# Nanobody mutations against a bacterial nucleotidyltransferase domain

An isoleucine near the end of the target's chain sits at the heart of this site, touched by three hydrophobic side chains from a single nanobody loop. The target is a bacterial polymerase beta nucleotidyltransferase domain-containing protein. All structures and binding effects here are computed estimates that only experiments could confirm.

Target sequence: MGGIVDLDKQLLEKIVNLILSHKKPEKVVLFGSRAEGSSKKTSDIDIAVFAKDWTSRDFNIVKNCLEEEIATPLKFDVVNFYGLTKESLKTNILKKGRVIYEA

Starting nanobody: EVQLVESGGGVVQPGRSLRLSCAASGFFLFLFAMHWVRQAPGKGLEWIGNIDRGGTTDYNPSLKSLVTISRDDSTNTLYLQMNSLRAEDTAIYYCARTSFLGTSIEDFAYWGKGTLVTVSS

A model of the two together, with the target as the first chain:
């Protein structure tokens, strides 16, 4: 079936809404096993945020907000796309990621 | 990578119905407002309607009685149902994803390549 990842719709909507309630990024991309359809129920939720005007504090606030406000034992991995140095990870996000928000 | 691929066009007789599909990849349809737009030969782009993040549809008033926009979130596919087709409905039909701020055609960030519908006997 059509490439819908292993997260339910309401969870994805809540993730986007919580991020936007803090600060508007340029784009938010789900990546990793959950974007690629290889995830298990225990897999982390990997999120890349494209935001040139966010600081390390912004990313920490968002990560904490997601973990506190979403009723899940899962961990969120929130990365700063523009701060990444590993080219294979950048390529994976751009080619295999799934956009969940874009300004 | 974001892609939109329209399908379902072809030659149809006047008075018939036709359902167009728009397969989306690289993003989740239900998180974005999605639009249908058409371009008849020699004319400009005409907005048909949209479906917003919450599933609420809005239509060009001149087309409202003839069209229905829907989506299937499990297949990440957008649909345009067209009824009672006439020769004037001959056009290339596009699906598009809006940018953040607007419903204006210049605000659409991603477009499909279109699918041709020809209404002819």
């Amino acid at each position: 079936m059509g490439g819908i990842v292993d997260l339910d719709k309401q969870l994805l909507e809540k993730i986007v809404n919580l991020i936007l309630s803090h600060k508007k990024p340029e784009k938010v991309v789900l990546f990793g096993s959950r974007a690629e359809g290889s995830s298990k129920k225990t897999s982390d939720i990997d999120i890349a945020v494209f935001a040139k005007d966010w600081t390390s504090r912004d990313f920490n606030i968002v990560k904490n907000c997601l973990e506190e406000e979403i009723a899940t034992p899962l961990k969120f991995d929130v990365v700063n796309f523009y701060g990444l140095t590993k080219e294979s990870l950048k390529t994976n996000i751009l080619k295999k990621g799934r956009v969940i928000y874009e300004a | 990578e974001v892609q939109l691929v329209e399908s379902g066009g072809g030659v149809v007789q006047p008075g018939r119905s036709l359902r167009l599909s728009c397969a989306a990849s690289g993003f989740f349809l239900f998180l974005f407002a999605m639009h249908w737009v058409r371009q008849a030969p020699g004319k400009g782009l005409e907005w048909i309607g949209n479906i917003d993040r919450g599933g609420t549809t809005d239509y060009n008033p001149s087309l409202k009685s003839l069209v229905t926009i829907s989506r299937d979130d499990s297949t990440n596919t957008l649909y345009l149902q067209m009824n009672s087709l006439r020769a004037e409905d001959t056009a290339i039909y596009y699906c598009a994803r809006t940018s953040f701020l607007g419903t204006s055609i210049e605000d659409f960030a991603y477009w499909g390549k279109g699918t041709l519908v020809t209404v002819s006997s």

Residues are numbered sequentially along each chain, with no antibody scheme, making that isoleucine I100. Each mutant is built on and compared with the template, the best design so far.

## F to P at position 32, R to Y at position 53

In CDR1, F32 rests on the target's V99, I100 and Y101, while R53 in CDR2 grazes the target's N17. What happens when they become proline and tyrosine?

Predicted binding is reduced, and no reliable pose emerges. Proline may remove aromatic packing and distort the loop, though either mutation could be responsible.

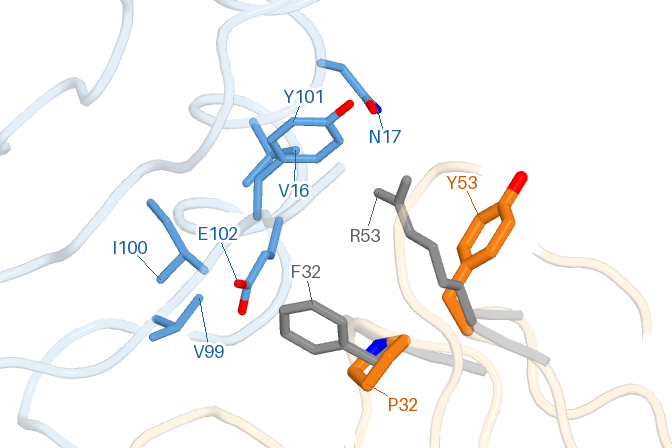
F to P at position 32 and R to Y at position 53 are overlaid on the template's pose near target N17, V99, I100 and Y101, with old side chains gray, new ones orange and target residues blue. The close-ups each come from a single predicted structure, whose polar contacts are dashed; the discussion ignores those that don't recur across predictions.

## F to W at position 28, R to H at position 53

F28 in CDR1 nestles among the target's V5, L12, L30, R98 and I100. How does tryptophan fare there, with histidine replacing R53 beside target N17?

The pair reduces predicted binding and leaves the binder's placement uncertain. Tryptophan may be too bulky for this pocket, but its effect is not isolated.

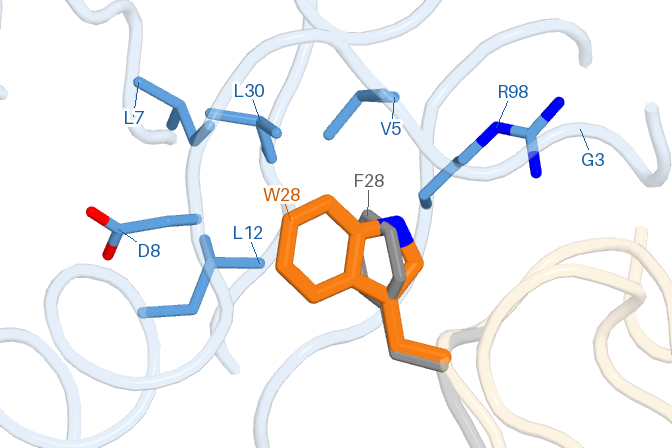
F to W at position 28 is overlaid on the template's pose among target V5, L12, L30 and R98.

## F to Y at position 30, F to W at position 100

F30 in CDR1 lies against the target's helix at K9, L12 and E13, and F100 in CDR3 touches target Y101 and A103. What do tyrosine and tryptophan do in their places?

Predicted binding is reduced. Both mutations add size and polarity, but without a dependable pose no contact explains the result.

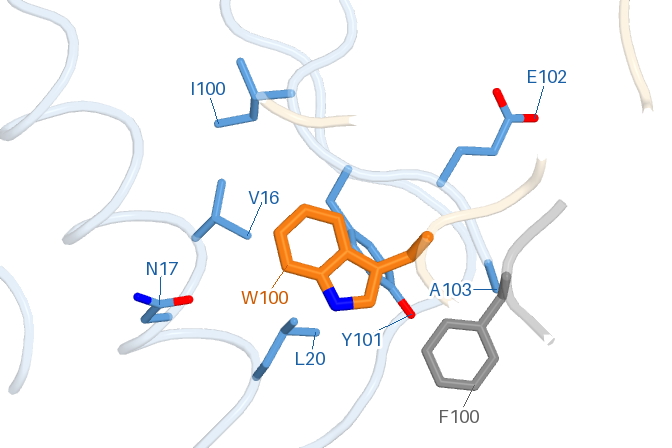
F to W at position 100 is overlaid on the template's pose near target L20, Y101 and A103.

## F to Y at position 100

What if the binder's F100, beside target Y101 and A103, simply gains a hydroxyl?

Predicted binding is essentially unchanged, so the starting design remains the template. Y100 touches target L20 and Y101 and forms a backbone hydrogen bond with E102, while the binder's F28 loses target V5. These shifts may roughly cancel.

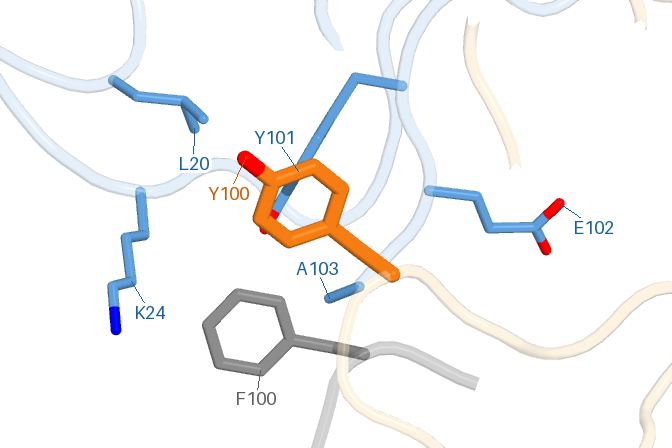
F to Y at position 100 is shown with target L20, Y101 and E102.

## L to D at position 101

L101 in CDR3 has no steady partner on the target. Does aspartate make a difference?

Predicted binding is improved, and this mutant becomes the template. D101 forms a salt bridge with target K24. The binder's S99 also gains contact with target A103, and its F100 with target V16 and L20. The charge pair probably helps seat the whole loop.

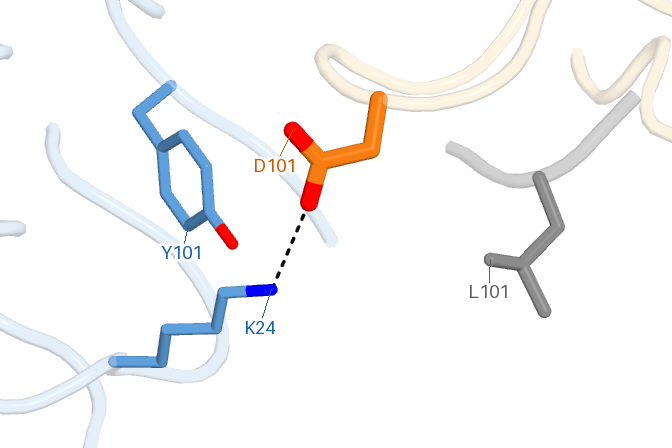
L to D at position 101 is shown near target K24 and Y101, with the old binder overlaid on the new pose.

## F to Y at position 100, A to L at position 109

The binder's F100 now touches target V16, L20 and Y101 and bonds to the backbone of E102, while A109 in CDR3 makes no lasting contact. How do tyrosine and leucine compare?

Together they improve predicted binding, and both are carried forward. Y100 keeps the same contacts, and L109 reaches target E102. That added packing is the likelier cause, since tyrosine alone is neutral on the earlier template, but leucine is not tested separately.

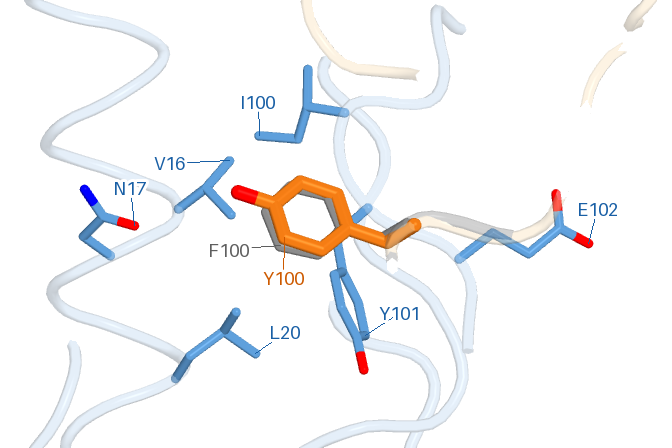
F to Y at position 100 is shown with target V16, L20, Y101 and E102.

## G to R at position 26, F to E at position 28

G26 in CDR1 shares a backbone hydrogen bond with target V99, and F28 fills the pocket of target V5, L12, L30, R98 and I100. What follows when they become arginine and glutamate?

Predicted binding is greatly reduced. E28 gains a salt bridge with target R98 but loses L12, L30 and I100. R26 keeps the backbone bond and reaches target K95 and K96, yet sits near the like charge of R98. The binder's E1 also loses its backbone bonds to target L94 and K95. Lost hydrophobic packing and repulsion plausibly outweigh the new contacts.

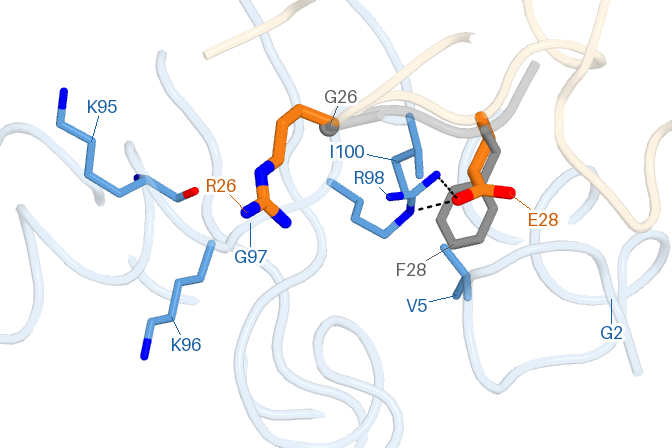
G to R at position 26 and F to E at position 28 are shown with target V5, K95, K96, R98 and I100.

## F to I at position 108, L to I at position 109

In CDR3, F108 has no steady target contact and L109 leans on target E102. What does isoleucine do at both positions?

Predicted binding is greatly improved, making this the new template. I109 still touches target E102, and I108 still has no steady partner, so the contacts do not explain the gain. The beta-branched side chains might favor the loop's bound shape.

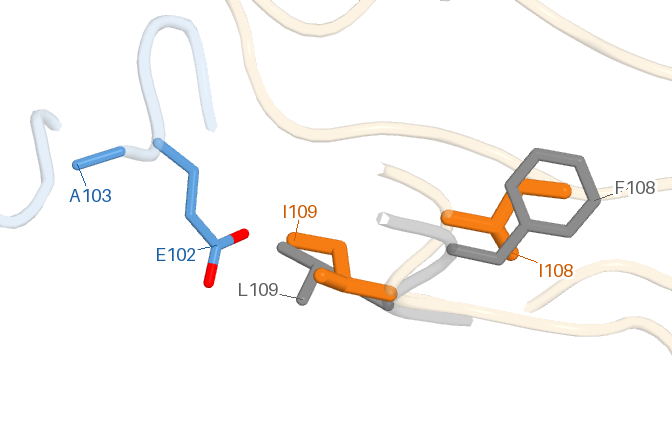
F to I at position 108 and L to I at position 109 are shown with target E102 and A103.

## S to Y at position 99

S99 in CDR3 sits against target A103. What is the effect of tyrosine here?

This single mutation sharply reduces predicted binding. Y99 still touches A103, but the salt bridge from binder D101 to target K24 disappears. The large ring probably displaces the loop enough to separate the charges.

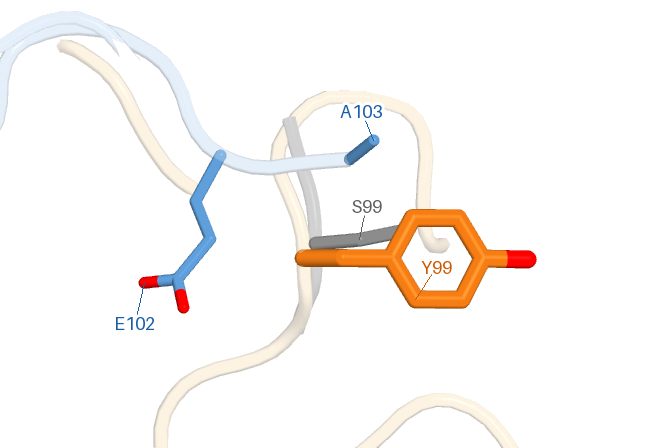
S to Y at position 99 is shown beside target E102 and A103.

## F to Y at position 28, R to Y at position 97

The binder's F28 contacts target L12, L30, R98 and I100, and R97 in CDR3 forms a salt bridge with target E102. What if both become tyrosine?

A large reduction in predicted binding follows. Y28 keeps the pocket contacts, but Y97 only brushes E102. Binder F27 loses its hydrogen bond to target R98, and framework D73 its packing against target K9. The missing salt bridge is a likely cause, though a hydroxyl in the pocket may also cost something.

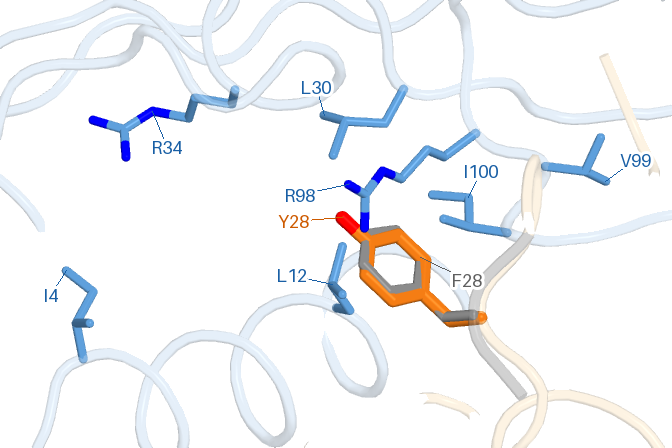
F to Y at position 28 is shown among target L12, L30, R98 and I100.

## L to A at position 31, S to M at position 99

L31 in CDR1 covers target I100, and the binder's S99 meets target A103. How does the design respond to alanine and methionine?

Predicted binding is strongly reduced. A31 scarcely reaches I100, M99 stays on A103, and binder F30 loses target E13. Thinner CDR1 packing and extra bulk at position 99 could both contribute.

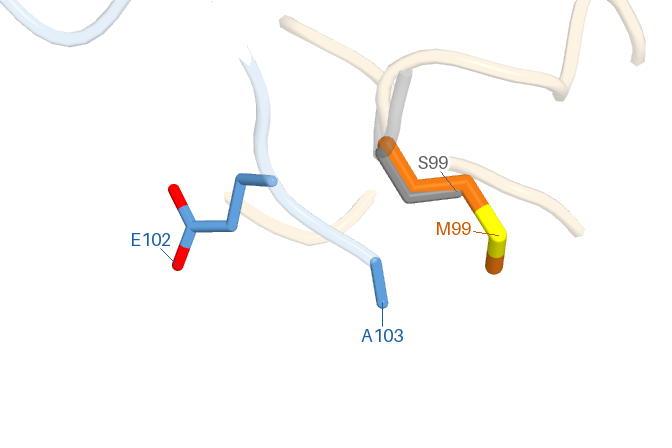
S to M at position 99 is shown beside target E102 and A103.

## F to E at position 30, S to I at position 99

The binder's F30 lies on target K9, L12 and E13, and its S99 on target A103. What comes of glutamate and isoleucine?

Predicted binding is greatly reduced, and the complex cannot be modelled with confidence. Glutamate could in principle pair with K9, but it would cover L12 poorly and might repel E13. Isoleucine may also crowd CDR3.

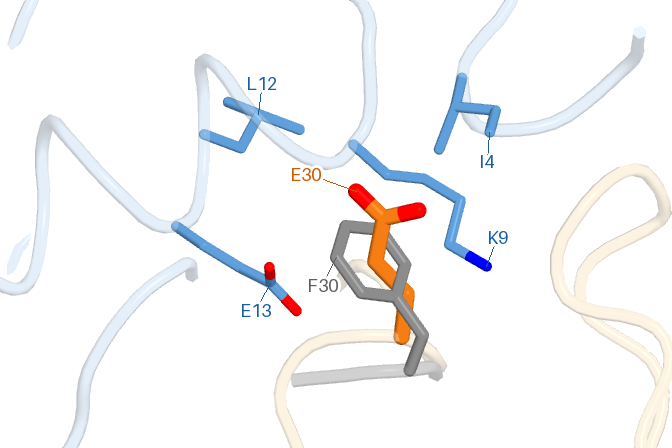
F to E at position 30 is overlaid on the template's pose near target K9, L12 and E13.

## F to M at position 32, Y to H at position 100

Binder F32 spans target V99, I100 and Y101, while binder Y100 touches target V16, L20 and Y101 and bonds to the E102 backbone. How do methionine and histidine perform?

They reduce predicted binding. M32 retains the same partners, whereas H100 keeps Y101 and the backbone bond but loses V16 and L20. The smaller, more polar ring seems less suited to that hydrophobic helix face, although methionine may share the blame.

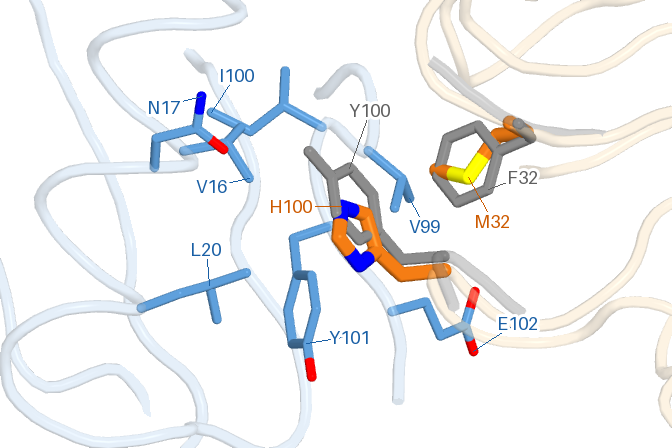
F to M at position 32 and Y to H at position 100 are shown with target V16, L20, V99, I100 and Y101.

## F to Y at position 30, S to H at position 99

What happens when tyrosine replaces the binder's F30, on target K9, L12 and E13, and histidine replaces its S99, on target A103?

Predicted binding is reduced. Y30 loses E13, and H99 keeps A103. Binder L31 gains target L12 and E13, and binder R53 a hydrogen bond to target K9, but framework D73 loses both its packing and its salt bridge with K9. This rearrangement may be a poor trade, though neither mutation is isolated.

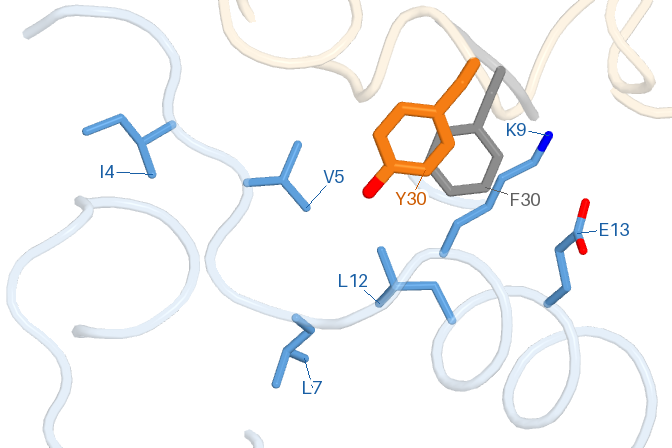
F to Y at position 30 is shown with target K9, L12 and E13.

## R to L at position 97

The binder's R97 pairs with target E102. What does leucine alone do here?

Predicted binding is greatly reduced, with no trustworthy pose. Leucine cannot form the salt bridge, and together with the earlier tyrosine mutant at this position, the result suggests that the charge pair is an important anchor.

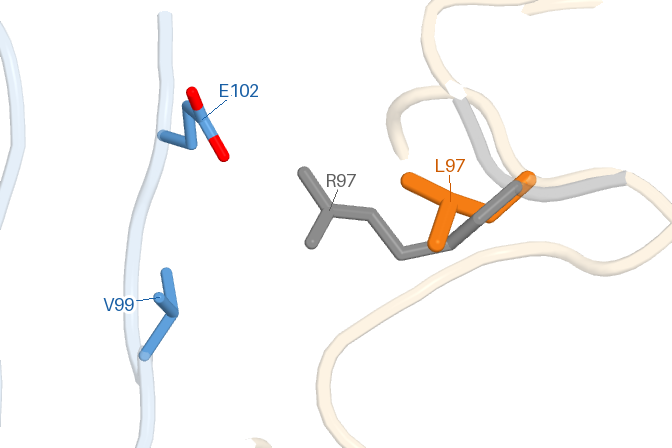
R to L at position 97 is overlaid on the template's pose near target V99 and E102.

## F to I at position 28

How does isoleucine compare with the binder's F28 among target L12, L30, R98 and I100?

Predicted binding is about the same, and the template keeps F28. I28 trades target L30 for V5 and adds a backbone hydrogen bond with V99, while binder E1 loses its bond to target K95. The pocket appears to accept a suitably sized hydrophobic side chain without requiring a ring.

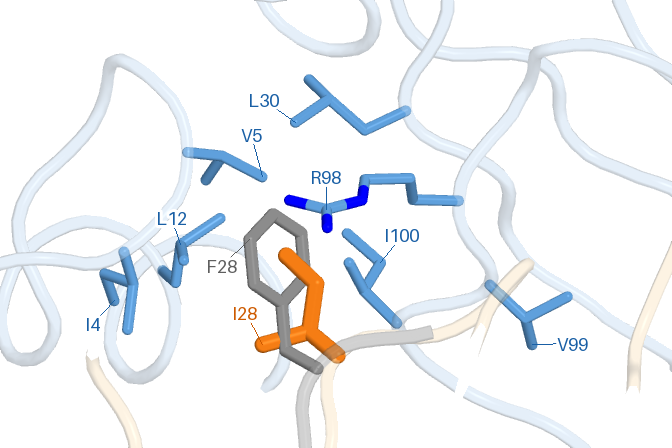
F to I at position 28 is shown among target V5, L12, L30, R98 and I100.

## What this target wants from a binder

The best design is the mutant with isoleucine at positions 108 and 109, which also carries Y100 and D101. Its predicted binding is greatly improved over the start, and its interface is modelled with confidence.

Final nanobody: EVQLVESGGGVVQPGRSLRLSCAASGFFLFLFAMHWVRQAPGKGLEWIGNIDRGGTTDYNPSLKSLVTISRDDSTNTLYLQMNSLRAEDTAIYYCARTSYDGTSIEDIIYWGKGTLVTVSS

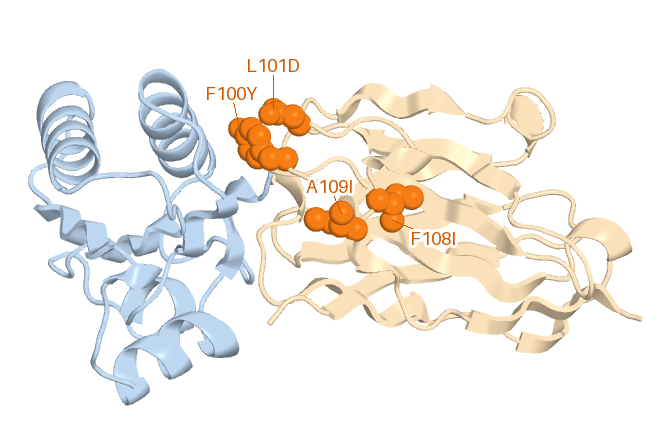
The whole final complex shows the target in pale blue, the binder in pale orange and the side chains that differ from the start as orange spheres.

The predictions favor a hydrophobic CDR1 spread over the target's V99, I100 and Y101 and the helix bearing L12. Binder F27, F28, F30, L31 and F32 supply that surface, with isoleucine about as good at position 28. In CDR3, they favor tyrosine or phenylalanine at position 100, against target V16, L20 and Y101, and the isoleucine pair at positions 108 and 109, for reasons the contacts leave open.

Around this core, the favored charges complement the target's: binder R97 with target E102, and binder D101 with target K24. Framework D73 also pairs with target K9, though it is never mutated itself.

The clearest things to avoid in these predictions are losing the arginine at position 97 and putting a bulky ring at position 99, where every mutant that replaces serine fares worse. Glutamate at position 28 or 30, alanine at 31, proline at 32 and histidine at 100 also look unfavorable, although that evidence comes only from paired mutations.